# Refining a minibinder against a DUF4258 domain-containing protein

Target, a DUF4258 domain-containing protein: MDIKKIQTKIKSGEYEISYHAEKERYAEDIDIHDLETAILNGEILEEYVHDPRGPSCLILGYSKGRPIHIVCGYTKTGWIRIITVYIPKAPKWIDEKTRAKGEKNGS

Starting minibinder: SMEEIVERVLERVLARLRAFKKRNPGATYWQIQDAFYMFADEVLLELGVPEEDHKEVKERVFERVFGFTPEGRPVDVKPLFNPGYSAFQQ

Folding the sequences together gives this model.
Amino acid sequence: MDIKKIQTKIKSGEYEISYHAEKERYAEDIDIHDLETAILNGEILEEYVHDPRGPSCLILGYSKGRPIHIVCGYTKTGWIRIITVYIPKAPKWIDEKTRAKGEKNGS
Amino acid sequence: SMEEIVERVLERVLARLRAFKKRNPGATYWQIQDAFYMFADEVLLELGVPEEDHKEVKERVFERVFGFTPEGRPVDVKPLFNPGYSAFQQ
């Protein structure tokens, strides 16, 4: 996944937001401007190359002083699909960049 | 108990999702996931699940149904639902 390509698609409006991501962002008062801002100044934290839905990644960005996590992939037509949006919190996240150790399976 | 809630939600969501796939054999993976969450939200309300538990219940049910986390990370669970053609594009 290429952060610059993702950001280009966001700027041009070539993205869609999943039902789940809409529900989650409303629950956290993350408006569309917050979401776009976070992606446009964001960085890729993790890549999910084996996602059964196609390659996806986790982006960390900020808006209004809040860290925002965005998981996205591509649609069949090459648009960005926003899969989920949330504020990183305990217990899954120690801080906005660090996944809690108990969230991993395997050695 | 959380485990009992997850099993009750899972049973109802899975039945609706299978019916949805039968009615919509050409559904994309993204359409199936949107349907999953819509059904999950409906079932959570029908069963009176406390709102503070909705996120955890949906995550656990999602993993049981699809065999990966909502973010796309694998879990050691055999999936209970085959989402169809788009799931094999890897």

The structures and binding outcomes here are computed predictions, and none has been measured.

## Step 1: Y29L

Consider Y29L, which is predicted to leave binding about where it starts. The binder's Tyr29, in helix 2, rests against target Arg53, and leucine does the same, although the binder's Gln33 stops packing on that arginine. The contact at position 29 apparently does not need an aromatic ring. The starting sequence remains the working design.

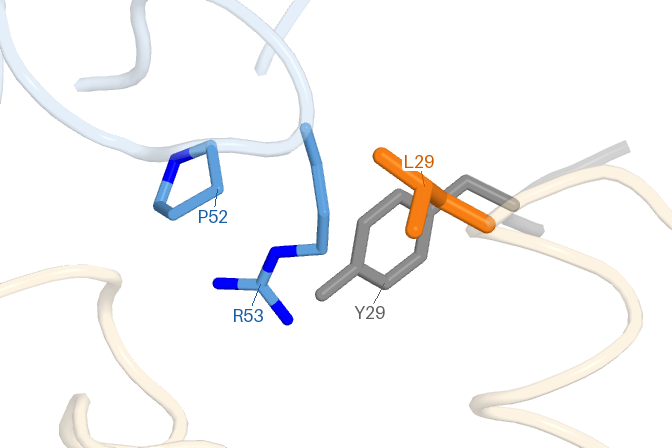
Y29L, with the old side chain in gray, the new one in orange, and target Pro52 and Arg53 in blue. Only one of the repeated predictions is pictured each time, with dashes for its possible hydrogen bonds; a bond that most other predictions lack is treated as absent in the text.

## Step 2: Y37H + Q90K

The Y37H + Q90K variant is expected to bind less tightly than the working design. The binder's Tyr37, in helix 2, packs against target Tyr19 and His20, while its terminal Gln90 only grazes target Pro52. The variant cannot be placed reliably on the target. Histidine may cover the target's rings less well, or lysine may add an unwelcome positive charge, but their effects cannot be separated. Neither is kept.

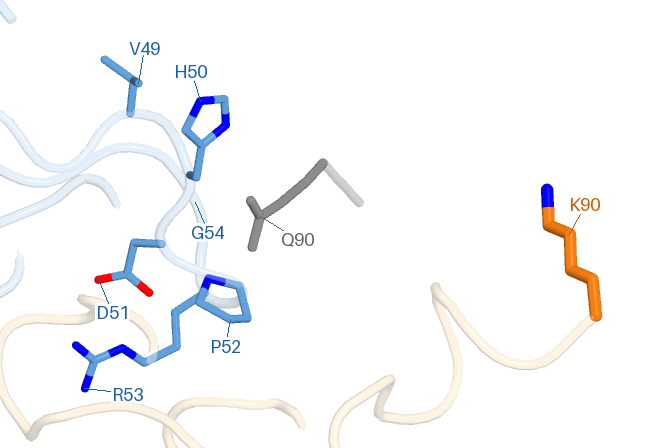
Q90K laid onto the earlier design's pose, with target residues Val49 through Gly54.

## Step 3: M38V + F62L

With M38V + F62L, modelled binding falls short of the working design. The binder's Met38 lies against target Tyr19, and its Phe62, in helix 3, just brushes target Arg53. The variant's placement is uncertain. Valine is shorter than methionine and less suited to a helix, which could matter, though the loss of the ring at position 62 could equally be responsible. Both changes are dropped.

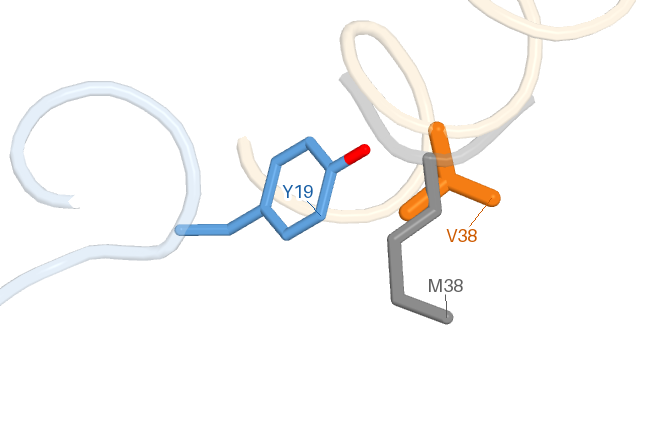
M38V, shown with target Tyr19.

## Step 4: G72W

Consider G72W, which is predicted to weaken binding. Gly72 sits in a binder loop, in faint contact with target Tyr48, Asp51, Pro52 and Arg53. No dependable model of the complex emerges with tryptophan. Glycine takes little room and allows backbone angles that other residues resist, so a large side chain may crowd the site or reshape the loop. Gly72 stays.

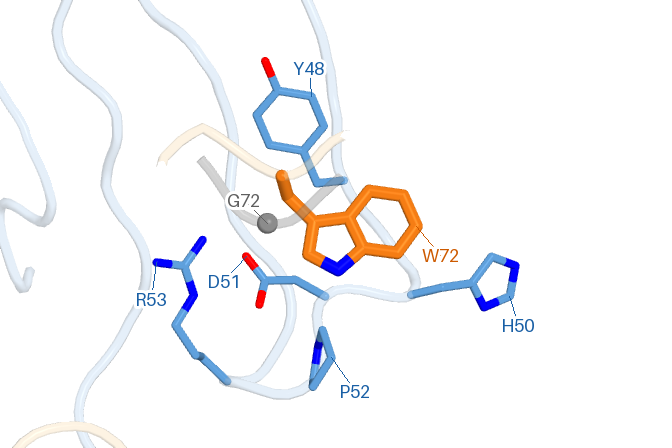
G72W, shown with target Tyr48, His50, Asp51, Pro52 and Arg53.

## Step 5: W30Q

The W30Q variant is expected to hold the target less tightly than the working design. The binder's Trp30, in helix 2, packs against target Arg53, Arg81 and Ile83. Aromatic rings suit such a site, since they can lie against both arginine's flat, charged end and isoleucine's hydrocarbon. Glutamine gives no trustworthy bound structure, plausibly because a flexible polar side chain cannot replace that surface. The change is set aside.

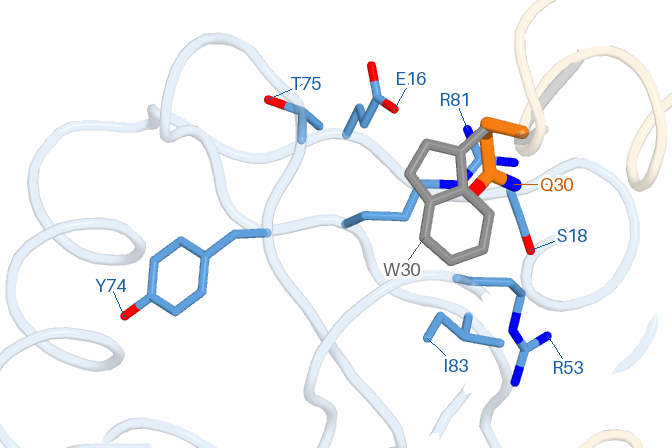
W30Q laid onto the earlier design's pose, with target residues including Arg53, Arg81 and Ile83.

## Step 6: W30Y

In predicted binding, W30Y outperforms the working design. The binder's new Tyr30 retains tryptophan's packing against target Arg53, Arg81 and Ile83 and also reaches Thr75. It hydrogen-bonds to the backbone of target Tyr74, while its own backbone bonds to target Arg81. The binder's Gln33 loses its packing on target Arg53.

Taken with the glutamine result, this suggests that the site favors a ring, especially one with a well-placed hydroxyl. W30Y enters the working design.

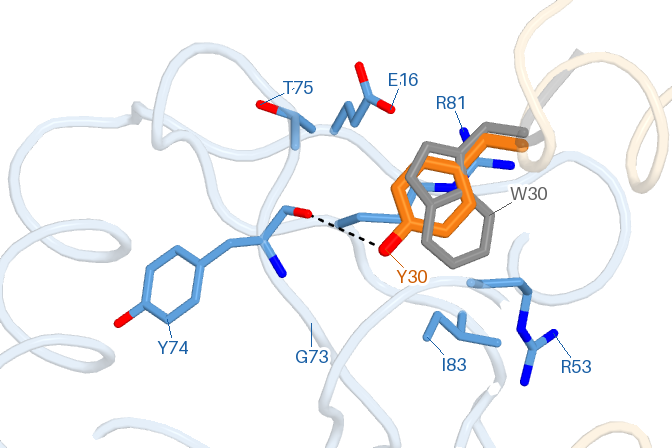
W30Y, with target residues including Arg53, Tyr74, Thr75, Arg81 and Ile83.

## Step 7: Q33Y + E71Y

Consider Q33Y + E71Y, which sharply worsens predicted binding. In the working design, Gln33 hydrogen-bonds to target Arg53. The binder's loop residue Glu71 packs against target Tyr48 and Val71, hydrogen-bonds to Tyr86 and forms a salt bridge with Arg99. The variant has no reliable placement. Added bulk at either position, or the lost negative charge, could explain the decline. Neither change is carried forward.

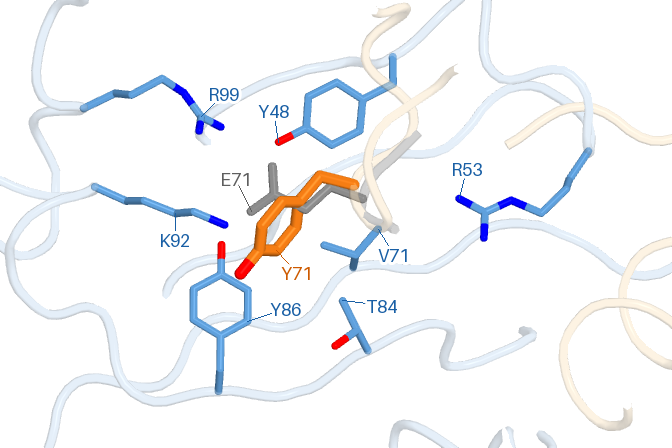
E71Y laid onto the earlier design's pose, with target residues including Tyr48, Val71, Tyr86 and Arg99.

## Step 8: R73L

The R73L variant is expected to bind about as tightly as the working design. The binder's loop residue Arg73 lies against target Tyr48 and Arg99, bringing like charges together. Leucine removes that pairing and touches target Tyr48 and Asn105. Elsewhere, binder Gln90 gains a hydrogen bond to the backbone of target Arg53, but binder Glu71 loses its bonds to target Tyr86 and Arg99. The gains and losses may cancel, and Arg73 stays.

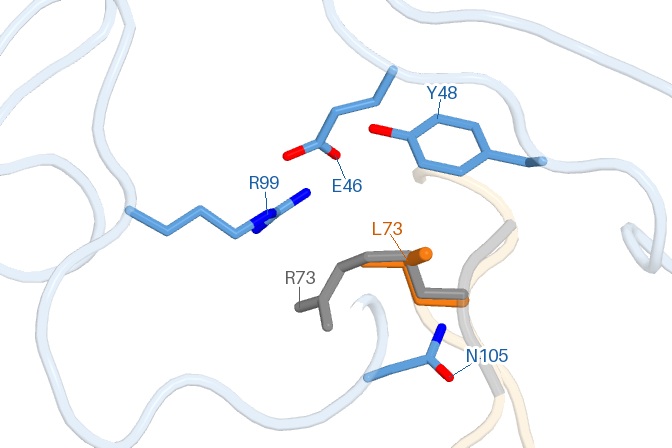
R73L, shown with target Glu46, Tyr48, Arg99 and Asn105.

## Step 9: Q33D + Y37F

With Q33D + Y37F, modelled binding far surpasses the working design. Where the binder's Gln33 offers a hydrogen bond to target Arg53, Asp33 forms salt bridges with target Arg53 and Arg81. Binder Phe37 packs against target Tyr19 and His20 just as tyrosine does. The gain comes even though binder Glu71 loses its bonds to target Tyr86 and Arg99.

Matching the arginines with a negative charge is an appealing explanation, but removing the hydroxyl at position 37 may also contribute, and neither change is tried alone. Both join W30Y in the working design.

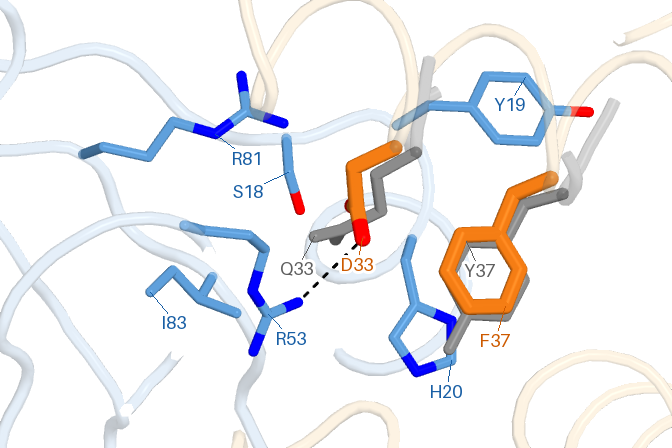
Q33D + Y37F, with target residues including Tyr19, His20, Arg53 and Arg81.

## Step 10: F62M

Consider F62M, which is predicted to weaken binding greatly. The binder's Phe62 makes only glancing contact with target Arg53, as does methionine, so the contacts do not explain the result. One possibility is that the ring supports the binder's own fold, which would also fit the decline when F62L accompanies M38V. Phe62 is retained.

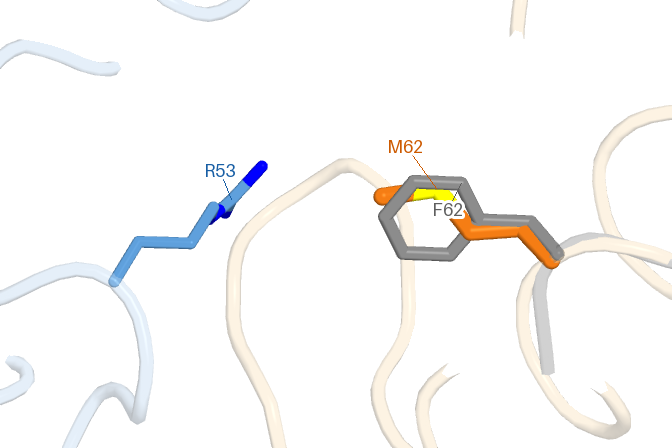
F62M, shown with target Arg53.

## Step 11: E71W + G72Y

The E71W + G72Y variant is expected to bind much less tightly than the working design. Binder position 71 trades contact with target Val71 for Tyr86, and the new Tyr72 packs against target Tyr48, His50, Asp51 and Pro52, a region glycine hardly touches. Meanwhile, binder Asp33 loses its salt bridge to target Arg81, and binder Arg73 leaves target Tyr48. The bulkier loop may gain local contact by disturbing more valuable interactions. Both changes are dropped.

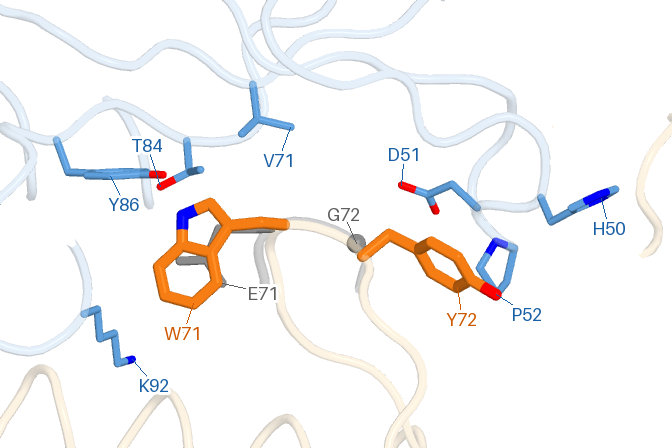
E71W + G72Y, with target residues including His50, Asp51, Pro52, Val71 and Tyr86.

## Step 12: Y29D

In predicted binding, Y29D roughly matches the working design. The binder's Tyr29 now rests on target Pro52 and Arg53. Aspartate keeps only the Arg53 contact, without forming a salt bridge, and binder Tyr30 loses its hydrogen bond to the backbone of target Tyr74. Since leucine also makes little difference, position 29 seems tolerant of varied chemistry. Tyr29 stays.

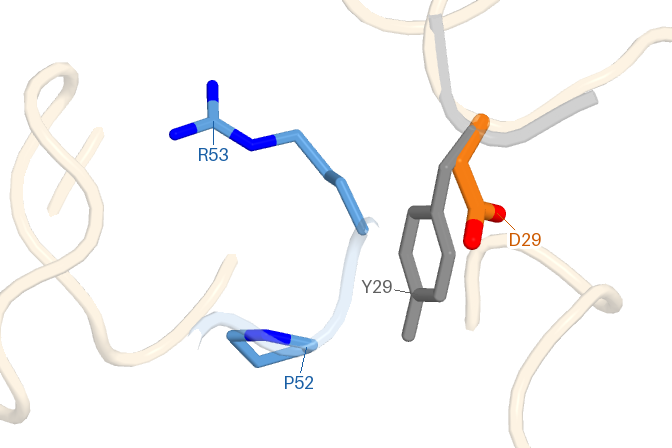
Y29D, shown with target Pro52 and Arg53.

## Step 13: F68L

Consider F68L, which causes a large drop in predicted binding. The binder's loop residue Phe68 lies against target Pro52 and Arg53, whereas leucine reaches only Pro52. A new hydrogen bond from the backbone of binder Glu71 to target Arg53 does not make up the difference. A flat ring against the arginine probably supplies something that a branched hydrocarbon cannot. Phe68 is kept.

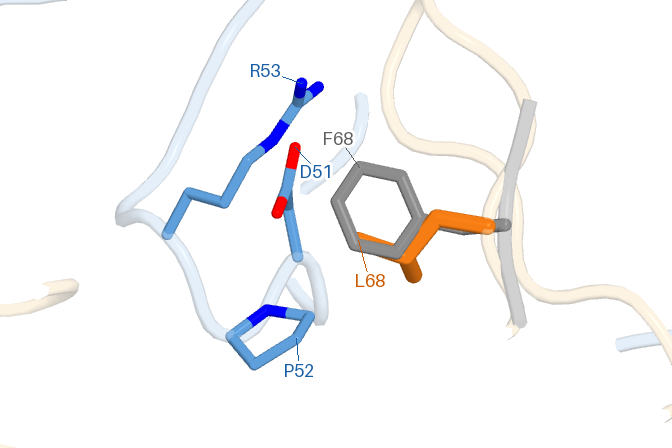
F68L, shown with target Asp51, Pro52 and Arg53.

## Step 14: F37R

The F37R variant is expected to bind far more weakly than the working design. The binder's Phe37 covers target Tyr19 and His20, and with arginine the complex cannot be modelled convincingly. The change removes a ring and puts a positive charge on the helix face that also meets the target's arginines, either of which could be costly. Phe37 remains.

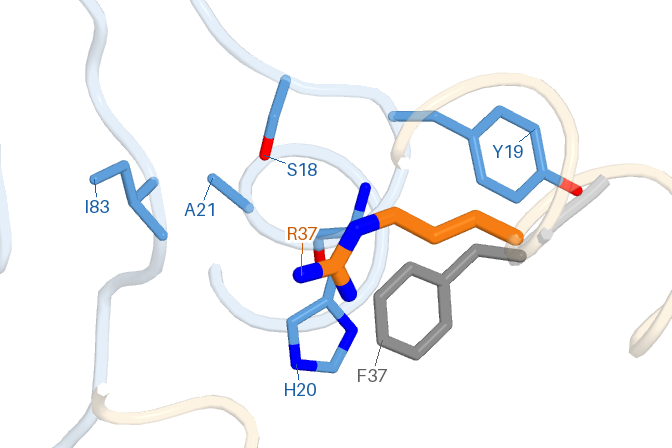
F37R laid onto the earlier design's pose, with target residues including Tyr19, His20 and Ile83.

## Step 15: D33A

With D33A, computed binding falls far below the working design. Alanine cannot make the salt bridges that link binder Asp33 to target Arg53 and Arg81, and the variant's position on the target becomes uncertain. This single change shows that Asp33 matters to the prediction, probably through its charge pairing. Asp33 stays.

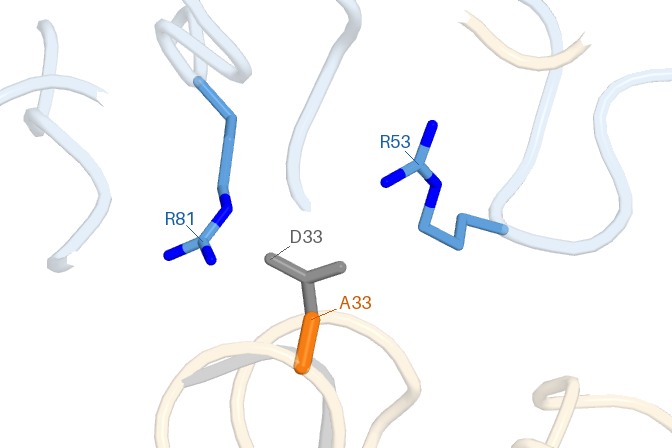
D33A laid onto the earlier design's pose, with target Arg53 and Arg81.

## Step 16: D33E

Consider D33E, which is predicted to worsen binding severely. Like aspartate, glutamate at binder position 33 forms salt bridges with target Arg53 and Arg81, so the contacts alone do not account for the loss. Its extra methylene may strain the geometry or cost more flexibility on binding. Charge appears to be insufficient without a suitable length, and Asp33 is again retained.

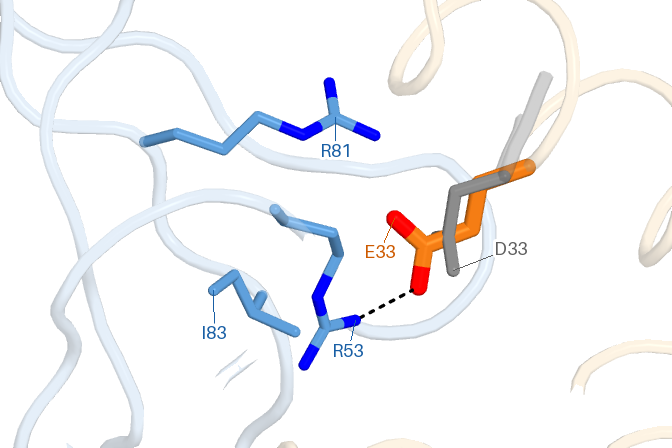
D33E, shown with target Arg53, Arg81 and Ile83.

## Step 17: Q90N

The Q90N variant is expected to bind more tightly than the working design. Gln90, at the binder's C-terminus, has no consistent contact with the target, and the shorter asparagine only skims target Arg53 and Lys76. Such light contact offers no clear reason for the gain. Q90N is carried forward.

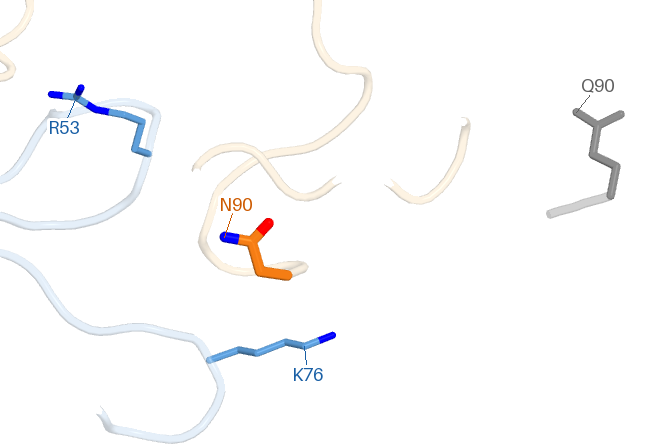
Q90N with the old binder laid onto the new pose, shown with target Arg53 and Lys76.

## The resulting design

The best design overall carries W30Y + Q33D + Y37F + Q90N. It is predicted to bind far better than the starting design, and its interface is modelled with confidence.

Final sequence: SMEEIVERVLERVLARLRAFKKRNPGATYYQIDDAFFMFADEVLLELGVPEEDHKEVKERVFERVFGFTPEGRPVDVKPLFNPGYSAFQN

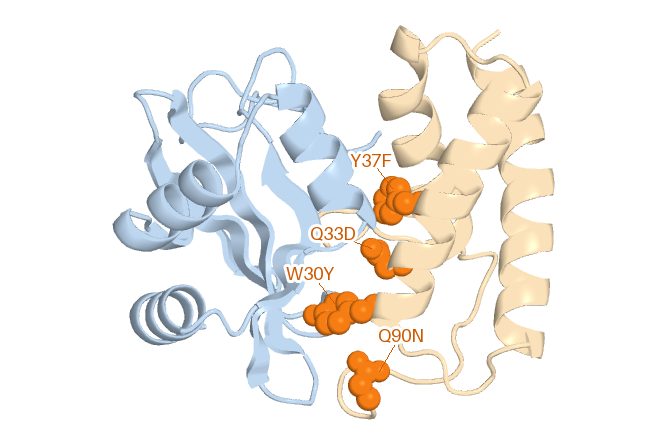
The whole final complex, with the target in pale blue, the binder in pale orange and the changed side chains as orange spheres.

## What this target wants from a binder

The predictions favor a helix 2 that presents aromatic rings and short acidic side chains. Target Arg53 and Arg81 are central: of the residues tried, they are best met by tyrosine at binder position 30, which also bonds to the target's backbone, and aspartate at position 33. The binder's Phe37, introduced together with Asp33, covers target Tyr19 and His20. Binder Asp34, Met38 and Asp41 also contact target Tyr19, and Asp34 pairs with target Arg81, though none of these is tested alone.

Beyond that helix, the predictions favor keeping binder Phe68 against target Pro52 and Arg53, a glycine at position 72, and Phe62 despite its slight contact. Asparagine is preferred at position 90 for unclear reasons. The final model also links binder Lys55, Glu59 and Arg73 by salt bridges to target Glu24, Lys92 and Glu46, respectively, but the value of those bridges is untested. Binder positions 29 and 73 tolerate the substitutions tried.

The predictions argue against removing the rings at binder positions 30, 37, 62 and 68, shortening or lengthening Asp33, and filling the loop at positions 71 and 72 with large aromatic side chains.